User: The surface this antibody Fv covers on its target, an ArsR family transcriptional regulator from Alphaproteobacteria, spans helices, strands and loops, with charged side chains set around small hydrophobic patches.

Target: MTSVHATLQRPENTAPIFAALGDPWRLSIVERLGEDGPLPTSRLNGPGSGVTRQGITKHLRVLEQAGLVESFRVGRDRFWRLRVEQLVIARRYLDQVSAEWEDRLARLKSLVEG

Starting Fv: VH: QVQLQESGPGLVKPSETLSLTCTVSGFSVSRAFWHWVRQAPGKGLEWLGVIMAEGATIYNTPFTSRLTISVDTSKNQFSLKLSSVTAADTAVYYCAREVYLSFQHWGQGTLVTVSS VL: EIVLTQSPDFQSVTPKEKVTITCRASQSIKFFLHWYQQKPDQSPKLLIKHAEDLESGIPSRFSGSGSGTDFTLTINSLEAEDAATYYCQQNYSYLPTFGQGTKLEIK

The two are predicted to dock like this:
């Protein structure tokens, strides 16, 4: 099956994506935007979130710098939308690593079994 | 799981307003990225518009003057109104939910015929 | 507006054949292309998301590929139940658009 695995991903191209996702709050933002569609900043924080308005803006900028979200305006409100392209790149990198490891195990098995 | 069901009159007279409702079950409409898509008989799919959080809407360009999409959170529904209809608006109308940028949940569709 | 052009518009196919459907975008949409199957009198059903990610429950004979402007849906070893109309759809812009559709019929 032709897939994203044909396009090799290098660590320096993927590390910023994983760094941006390496926070439980930012993972929650990504999940919310993926499942609930574009949301205004106010719907991404609120009672019980544990994150202040200033804190949420910082997290959104980190995600934006990594290309994981983007903002746009509808009327007077600023909405945030998920950019899945970087998630696909990160998945391709993990698939690539997994495939290389599976190939190494298959070679070891062949050597042992003759 | 999330289910969507369109409802409304199957026949609308020219120049009147087409009005449809999508009833959502298994998910809150207030967490909404809710779309309307239509398909004229024998033709392809045409995206009409979307309603998002806080009632924000984006409409396909040809429909900006005629289309209104709204939400009723108390009934867990979202609705479409298309004014000044003509025979060209005869179509099957679908409601759909976007998840991770694709339309993963669709209603069964309802045919609306515009006829004098 | 991002126009998606599918090819072919119609194809008559025999079971077990490999079928290829293309979708060309009027500008780069990166990976933001999805494929839907629609059988007569049914709503569309998501097959492939983000160019090549097979949706849960979809048979592995379906695959997708491409990026940028050129995308392909492939059915390896067509089954009779695959007779349907297939649509590509982009969500790169804030205005989703669909291709015109490709109808597959079984000979």
């Amino acid at each position: 099956m032709t897939s994203v695995h044909a396009t090799l991903q290098r660590p320096e191209n993927t590390a910023p994506i994983f760094a941006a996702l390496g926070d439980p709050w930012r993972l929650s933002i990504v999940e919310r935007l993926g499942e609930d569609g574009p949301l205004p900043t106010s719907r991404l924080n609120g009672p019980g979130s544990g994150v202040t308005r200033q804190g949420i803006t910082k997290h959104l900028r980190v995600l934006e710098q990594a290309g994981l979200v983007e903002s746009f305006r509808v009327g007077r409100d600023r909405f945030w939308r998920l950019r899945v392209e970087q998630l696909v790149i990160a998945r391709r990198y993990l698939d690539q690593v997994s495939a290389e490891w599976e190939d190494r195990l298959a070679r070891l098995k062949s050597l042992v079994e003759g | 799981q999330v289910q969507l069901q369109e409802s409304g009159p199957g026949l609308v007279k020219p120049s009147e307003t087409l009005s449809l409702t999508c009833t959502v079950s298994g998910f809150s409409v207030s967490r909404a990225f809710w779309h309307w898509v239509r398909q004229a008989p024998g033709k392809g799919l045409e995206w009409l518009g979307v309603i998002m959080a806080e009632g924000a809407t984006i409409y396909n360009t040809p429909f900006t003057s005629r289309l209104t999409i709204s939400v009723d959170t108390s009934k867990n529904q979202f609705s479409l109104k298309l004014s000044s209809v003509t025979a060209a608006d005869t179509a099957v109308y679908y409601c759909a939910r976007e998840v991770y940028l694709s339309f993963q949940h669709w209603g069964q569709g309802t045919l609306v015929t515009v006829s004098s | 507006e991002i126009v998606l052009t599918q090819s072919p518009d119609f194809q008559s196919v025999t079971p077990k054949e490999k079928v290829t459907i293309t979708c060309r975008a009027s500008q780069s949409i990166k990976f933001f292309l999805h494929w839907y199957q629609q059988k007569p009198d049914q709503s569309p059903k998501l097959l492939i998301k983000h160019a090549e990610d097979l949706e849960s429950g979809i048979p592995s004979r379906f695959s997708g590929s491409g990026s940028g402007t050129d995308f392909t849906l492939t059915i390896n070893s067509l089954e009779a139940e695959d007779a349907a109309t297939y649509y590509c759809q982009q969500n790169y812009s804030y205005l989703p658009t669909f291709g015109q559709g490709t109808k597959l019929e079984i000979k």

How should I read the comparisons?

Reply: Every structure and binding effect here is computed, not measured. Each step is compared with the parent sequence, the best design up to that point. VH and VL mark the binder's residues, numbered sequentially along each chain.

User: I'm deciding whether to order VH tyrosine 100 to valine. Is it predicted to bind better or worse than the start?

Reply: Far worse. In CDR-H3, Tyr100 rests against the target's Gly34, Glu35 and Leu82 and shares a backbone hydrogen bond with Gly34. The variant cannot be placed reliably, but valine is probably too short to cover that surface.

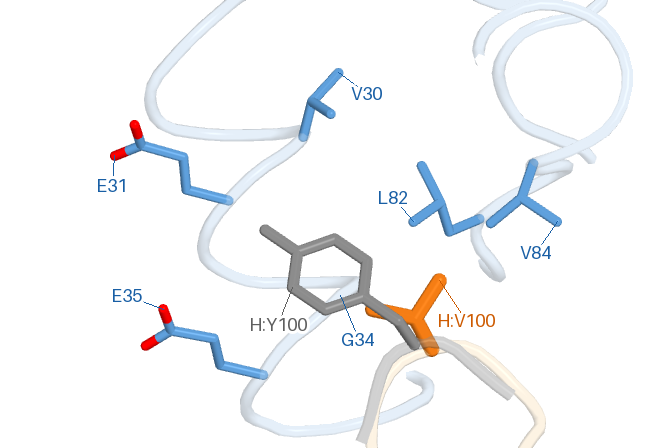
VH tyrosine 100 to valine is overlaid on the parent's pose near target Gly34, Glu35 and Leu82, with the old side chain gray, the new one orange and target residues blue. Throughout, dashed lines are the polar contacts of just the one model drawn; the description keeps to bonds found in a majority of the models.

User: Does VH glutamate 54 to arginine impair binding?

Reply: Yes, predicted binding is severely impaired. Glu54 in CDR-H2 forms a salt bridge with target Arg43. The variant's arrangement is uncertain, though a positive charge here would presumably turn attraction into repulsion.

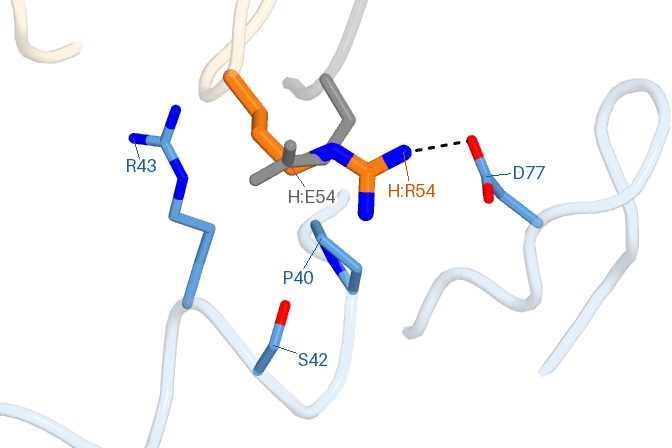
VH glutamate 54 to arginine is shown with target Pro40, Ser42, Arg43 and Asp77.

User: Is the binder improved by VH glutamate 98 to asparagine?

Reply: It appears not; modelled binding worsens. Glu98 in CDR-H3 only grazes target Glu35, and the variant has no dependable structure, so the contacts leave this loss unexplained.

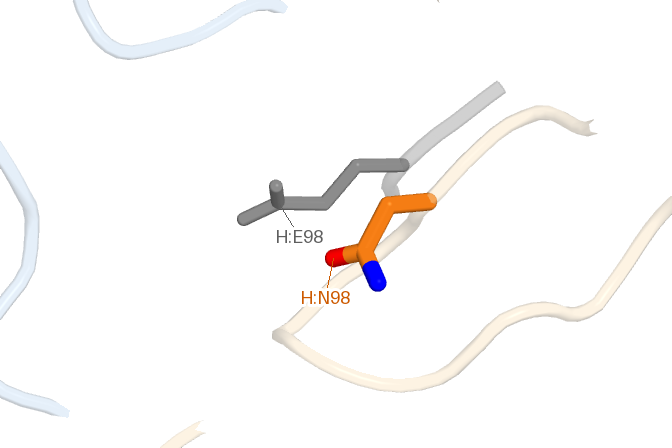
VH glutamate 98 to asparagine is shown with no target residue close enough to draw.

User: How would you describe the impact of VH arginine 97 to tyrosine together with VL tyrosine 94 to isoleucine?

Reply: Negligible, the predictions suggest. In CDR-H3, position 97 loses its hydrogen bond to the backbone of target Glu35. In CDR-L3, position 94 loses one to target Glu70 but still lies against Phe72 and Arg81. Neither bond looks essential, although paired substitutions can mask each other.

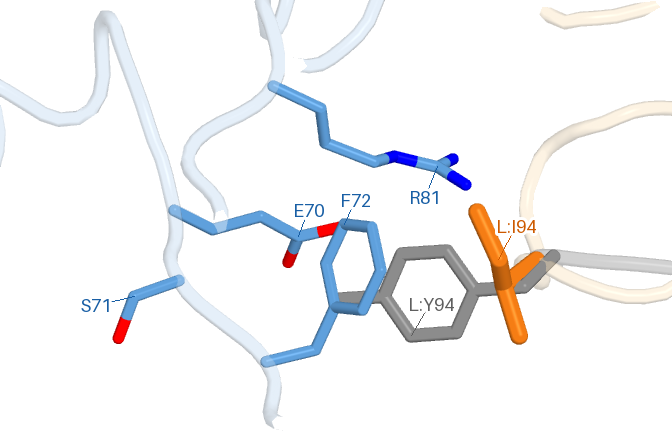
VL tyrosine 94 to isoleucine is shown with target Glu70, Phe72 and Arg81.

User: I need a binder at least as good as the parent sequence. Does VL glutamate 52 to tryptophan clear that bar?

Reply: Yes, it is expected to match it. This CDR-L2 position trades a salt bridge with target Arg92 for packing against Val88 and Arg92, which may compensate. With no gain, the start remains the parent sequence.

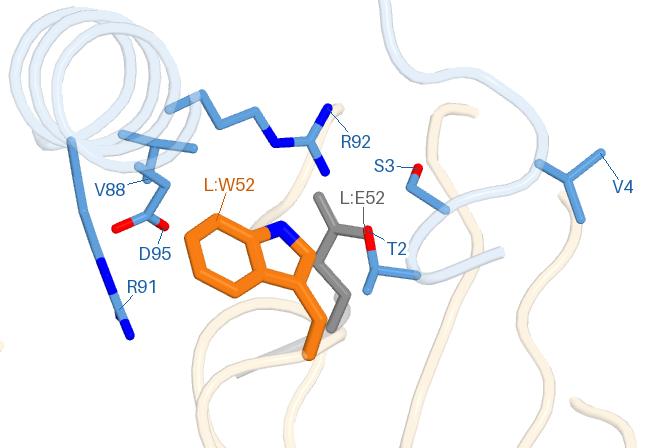
VL glutamate 52 to tryptophan is shown with target Val88, Arg91 and Arg92.

User: Would VH alanine 32 to glycine be considered affinity-maturing?

Reply: Yes, predicted affinity rises sharply, and this becomes the parent sequence. In CDR-H1, alanine only brushes target Asp36, and glycine brushes Glu35 and Asp36, while VH Met52 gains contact with target Phe79. Losing the methyl group may let the loop settle differently, but these contacts hardly explain so large a gain.

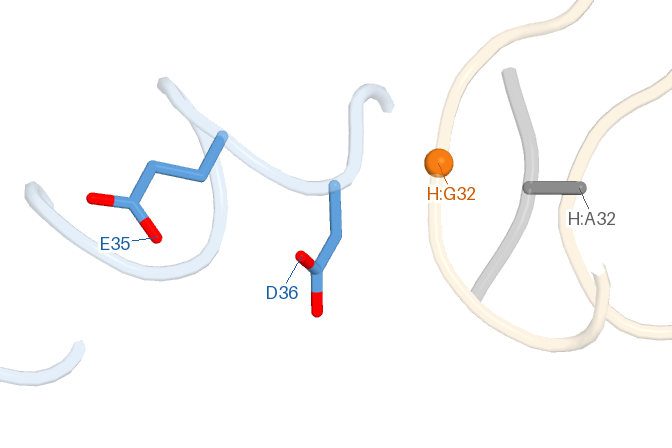
VH alanine 32 to glycine is shown with target Glu35 and Asp36.

User: If I order VL tyrosine 94 to tryptophan, should I expect better or worse binding than the new parent sequence?

Reply: Neither; it is predicted to be about the same, and tyrosine stays. Tryptophan keeps the packing on target Phe72 and Arg81 and reaches Pro38, but loses the hydrogen bond to Glu70. Extra bulk seems tolerated without being useful.

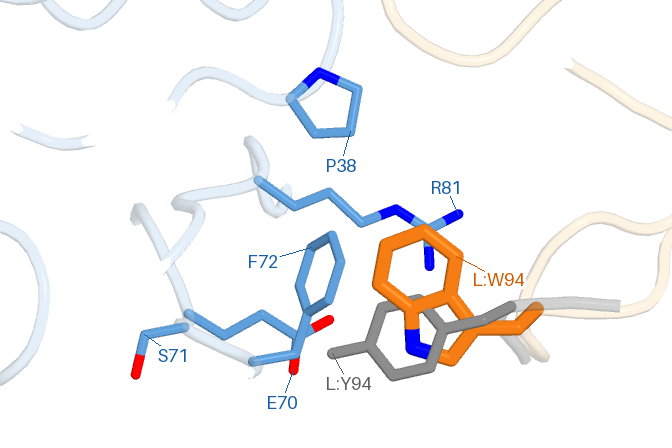
VL tyrosine 94 to tryptophan is shown with target Pro38, Glu70, Phe72 and Arg81.

User: Does VH phenylalanine 33 to serine impair binding?

Reply: No, it improves computed binding and is carried forward. The phenylalanine ring in CDR-H1 lies over target Gly37 and Pro38. Serine instead hydrogen-bonds to the backbone of target Asp36, through both its backbone and its hydroxyl. A small polar residue probably suits this exposed main chain, and the gain comes even though VH Met52 loses contact with target Phe79.

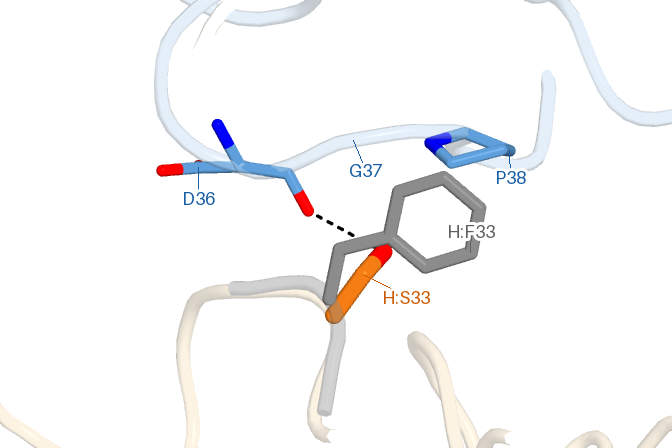
VH phenylalanine 33 to serine is shown with target Asp36, Gly37 and Pro38.

User: Is the binder now improved by returning VH glycine 32 to alanine?

Reply: It appears not; predicted binding is essentially unchanged, so glycine stays. Both residues merely skim target Glu35 and Asp36, although with alanine VH Ser33 loses its side-chain hydrogen bond. Glycine's earlier advantage apparently depends on context, perhaps on having bulky phenylalanine next door.

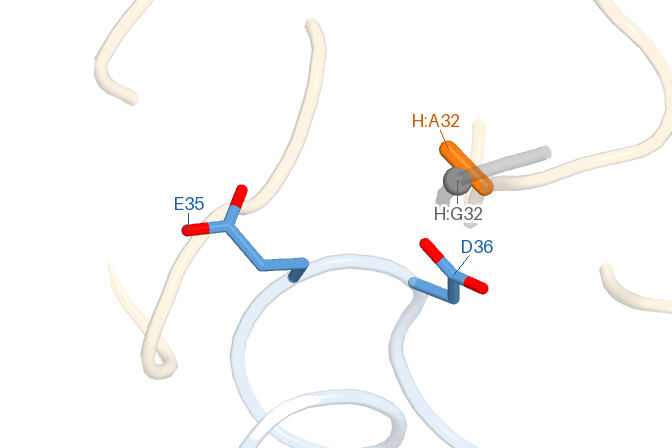
VH glycine 32 to alanine is shown with target Glu35 and Asp36.

User: What is the impact of VH isoleucine 58 to tyrosine with VL tyrosine 92 to leucine?

Reply: Most likely negative, going by the prediction. In CDR-H2, either residue at 58 makes only glancing contact with target Phe72. In CDR-L3, position 92 loses its backbone hydrogen bond to target Arg81. That loss may outweigh new VH contacts with target Pro40 and Arg43, but neither substitution is tested alone.

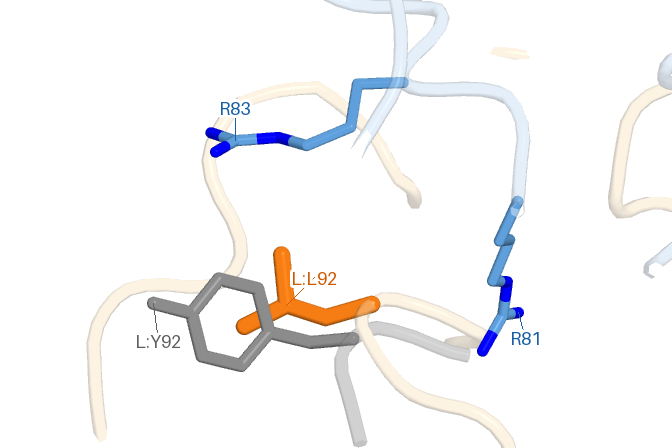
VL tyrosine 92 to leucine is shown with target Arg81 and Arg83.

User: Is VH serine 33 to histidine at least as good as the parent sequence?

Reply: No, its modelled binding falls short. Histidine sits against target Gly37 and Pro38, like phenylalanine, and gives up the hydrogen bonds to Asp36. Both rings trail serine, suggesting that reaching the target's backbone matters more than covering this loop.

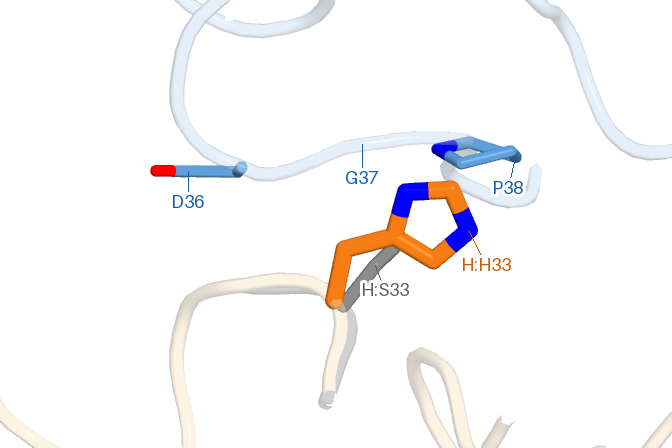
VH serine 33 to histidine is shown with target Asp36, Gly37 and Pro38.

User: Would VL lysine 30 to tyrosine mature affinity?

Reply: No, predicted affinity stays flat. Lys30 in CDR-L1 forms a salt bridge with target Glu85 but also sits near the positive Arg83. Tyrosine simply packs against Glu85, so the lost attraction and the relieved repulsion may cancel.

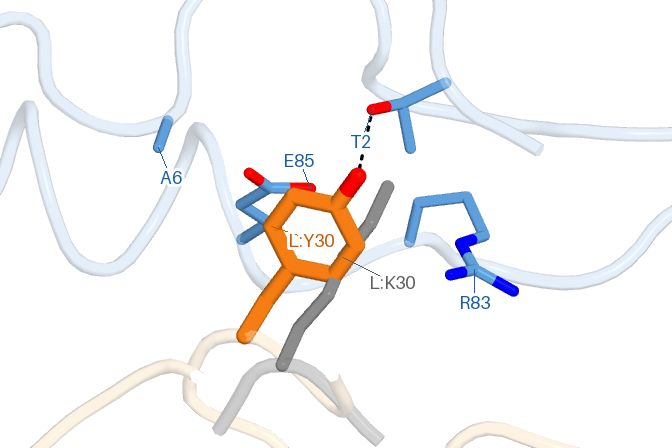
VL lysine 30 to tyrosine is shown with target Arg83 and Glu85.

User: I'm considering ordering VH serine 30 to aspartate. Does it bind better or worse?

Reply: Neither; computed binding is about the same, and serine stays. In CDR-H1, serine scarcely reaches target Arg43, whereas aspartate makes a salt bridge and a backbone hydrogen bond with it. However, VH Arg31 now approaches target Arg32, and those like charges may offset the benefit.

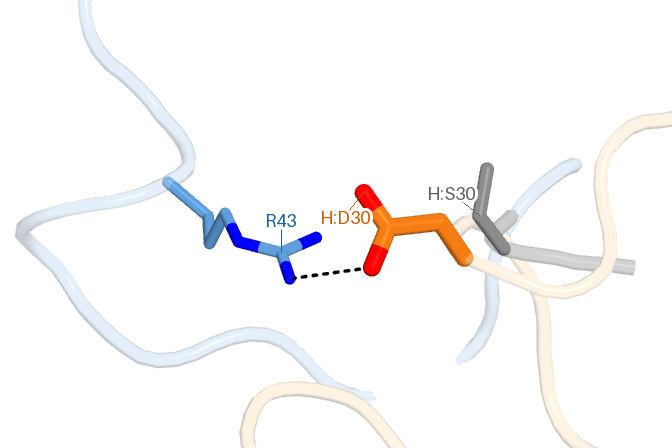
VH serine 30 to aspartate is shown with target Arg43.

User: Does combining VL aspartate 53 to leucine with VL tyrosine 94 to leucine impair binding?

Reply: No, predicted binding improves, and both enter the parent sequence. In CDR-L2, Leu53 gives up a salt bridge with target Arg91 but still leans against it. Leu94 drops the hydrogen bond to target Glu70 while staying against Phe72 and Arg81. Leucine plausibly suits an aromatic ring and the hydrocarbon stems of arginines, but neither substitution can be credited separately.

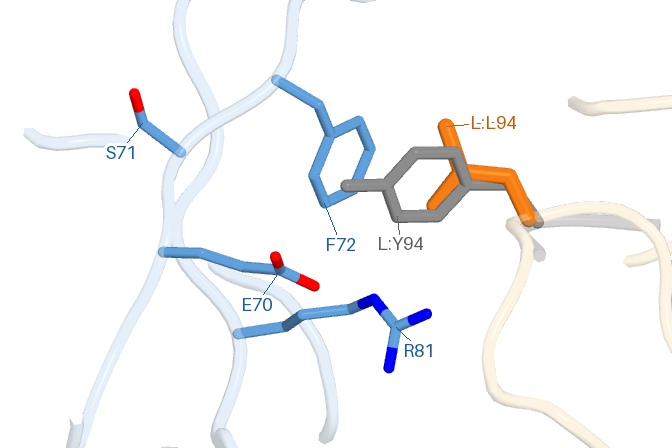
VL tyrosine 94 to leucine is shown with target Glu70, Phe72 and Arg81.

User: Is this binder improved by VL histidine 50 to leucine?

Reply: It appears not; binding is predicted to worsen. His50 in CDR-L2 contacts target Val84, and leucine contacts both Val84 and Val88. That looks like a good hydrophobic match, so the contacts do not account for the decline.

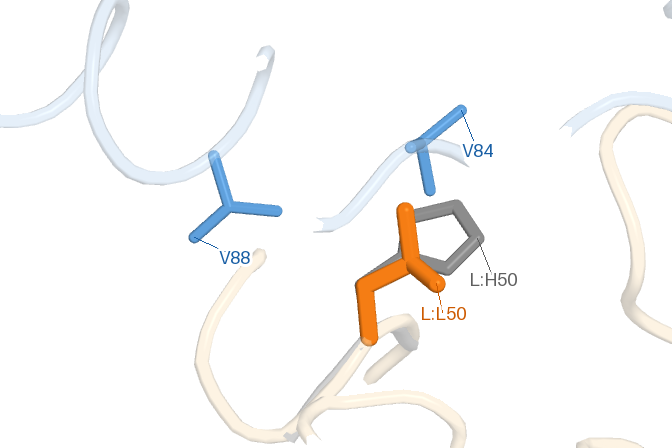
VL histidine 50 to leucine is shown with target Val84 and Val88.

User: How would you describe the impact of VL leucine 53 to threonine?

Reply: Most likely negligible for predicted binding, so leucine stays. Threonine replaces packing against target Arg91 with a hydrogen bond to it, and either interaction seems to serve.

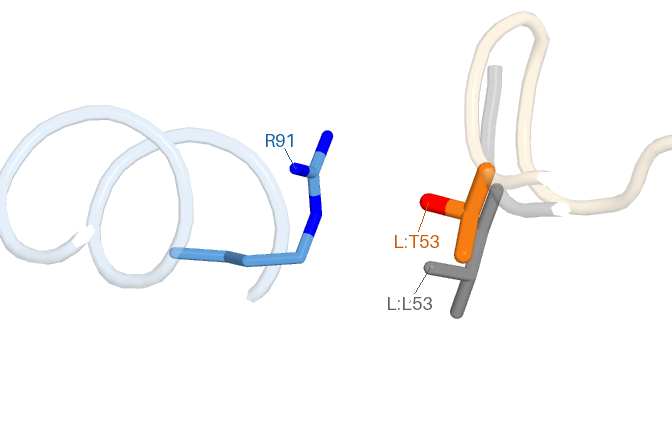
VL leucine 53 to threonine is shown with target Arg91.

User: Which design ranks best overall?

Reply: The one carrying VH Gly32 and Ser33 with VL Leu53 and Leu94, which is predicted to bind far better than the start and has a confidently modelled interface.

Its sequence: VH: QVQLQESGPGLVKPSETLSLTCTVSGFSVSRGSWHWVRQAPGKGLEWLGVIMAEGATIYNTPFTSRLTISVDTSKNQFSLKLSSVTAADTAVYYCAREVYLSFQHWGQGTLVTVSS VL: EIVLTQSPDFQSVTPKEKVTITCRASQSIKFFLHWYQQKPDQSPKLLIKHAELLESGIPSRFSGSGSGTDFTLTINSLEAEDAATYYCQQNYSLLPTFGQGTKLEIK

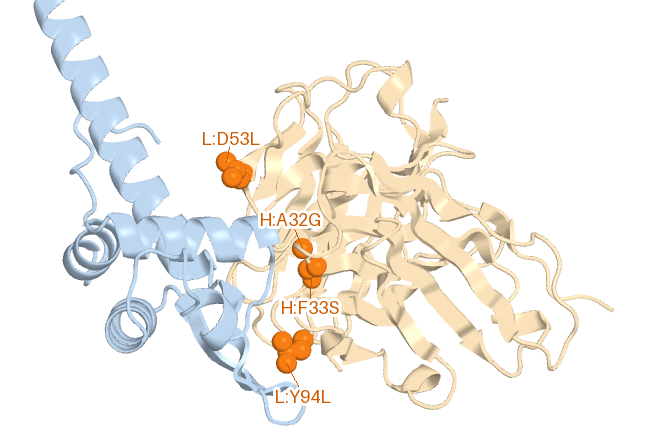
The whole final complex is shown with the target pale blue, the binder pale orange and side chains that differ from the start as orange spheres.

User: What does this target want from a binder?

Reply: In VH, the predictions favor tyrosine at 100 over target Gly34, Glu35 and Leu82, an acidic residue at 54 facing target Arg43, and a small polar residue at 33 that reaches the backbone of target Asp36. Glycine at VH 32 helps greatly beside Phe33, but alanine does as well beside Ser33.

In VL, they favor keeping the backbone hydrogen bond from Tyr92 to target Arg81, along with hydrophobic packing from position 94 onto target Phe72 and Arg81. Leucines at VL 53 and 94 help as a pair, and threonine serves equally at 53. VL 30 and 52 can each exchange a salt bridge for aromatic packing.

The predictions argue against valine at VH 100, a positive charge at VH 54 and rings at VH 33. They also favor retaining VH Glu98 over asparagine and VL His50 over leucine, though the contacts do not show why.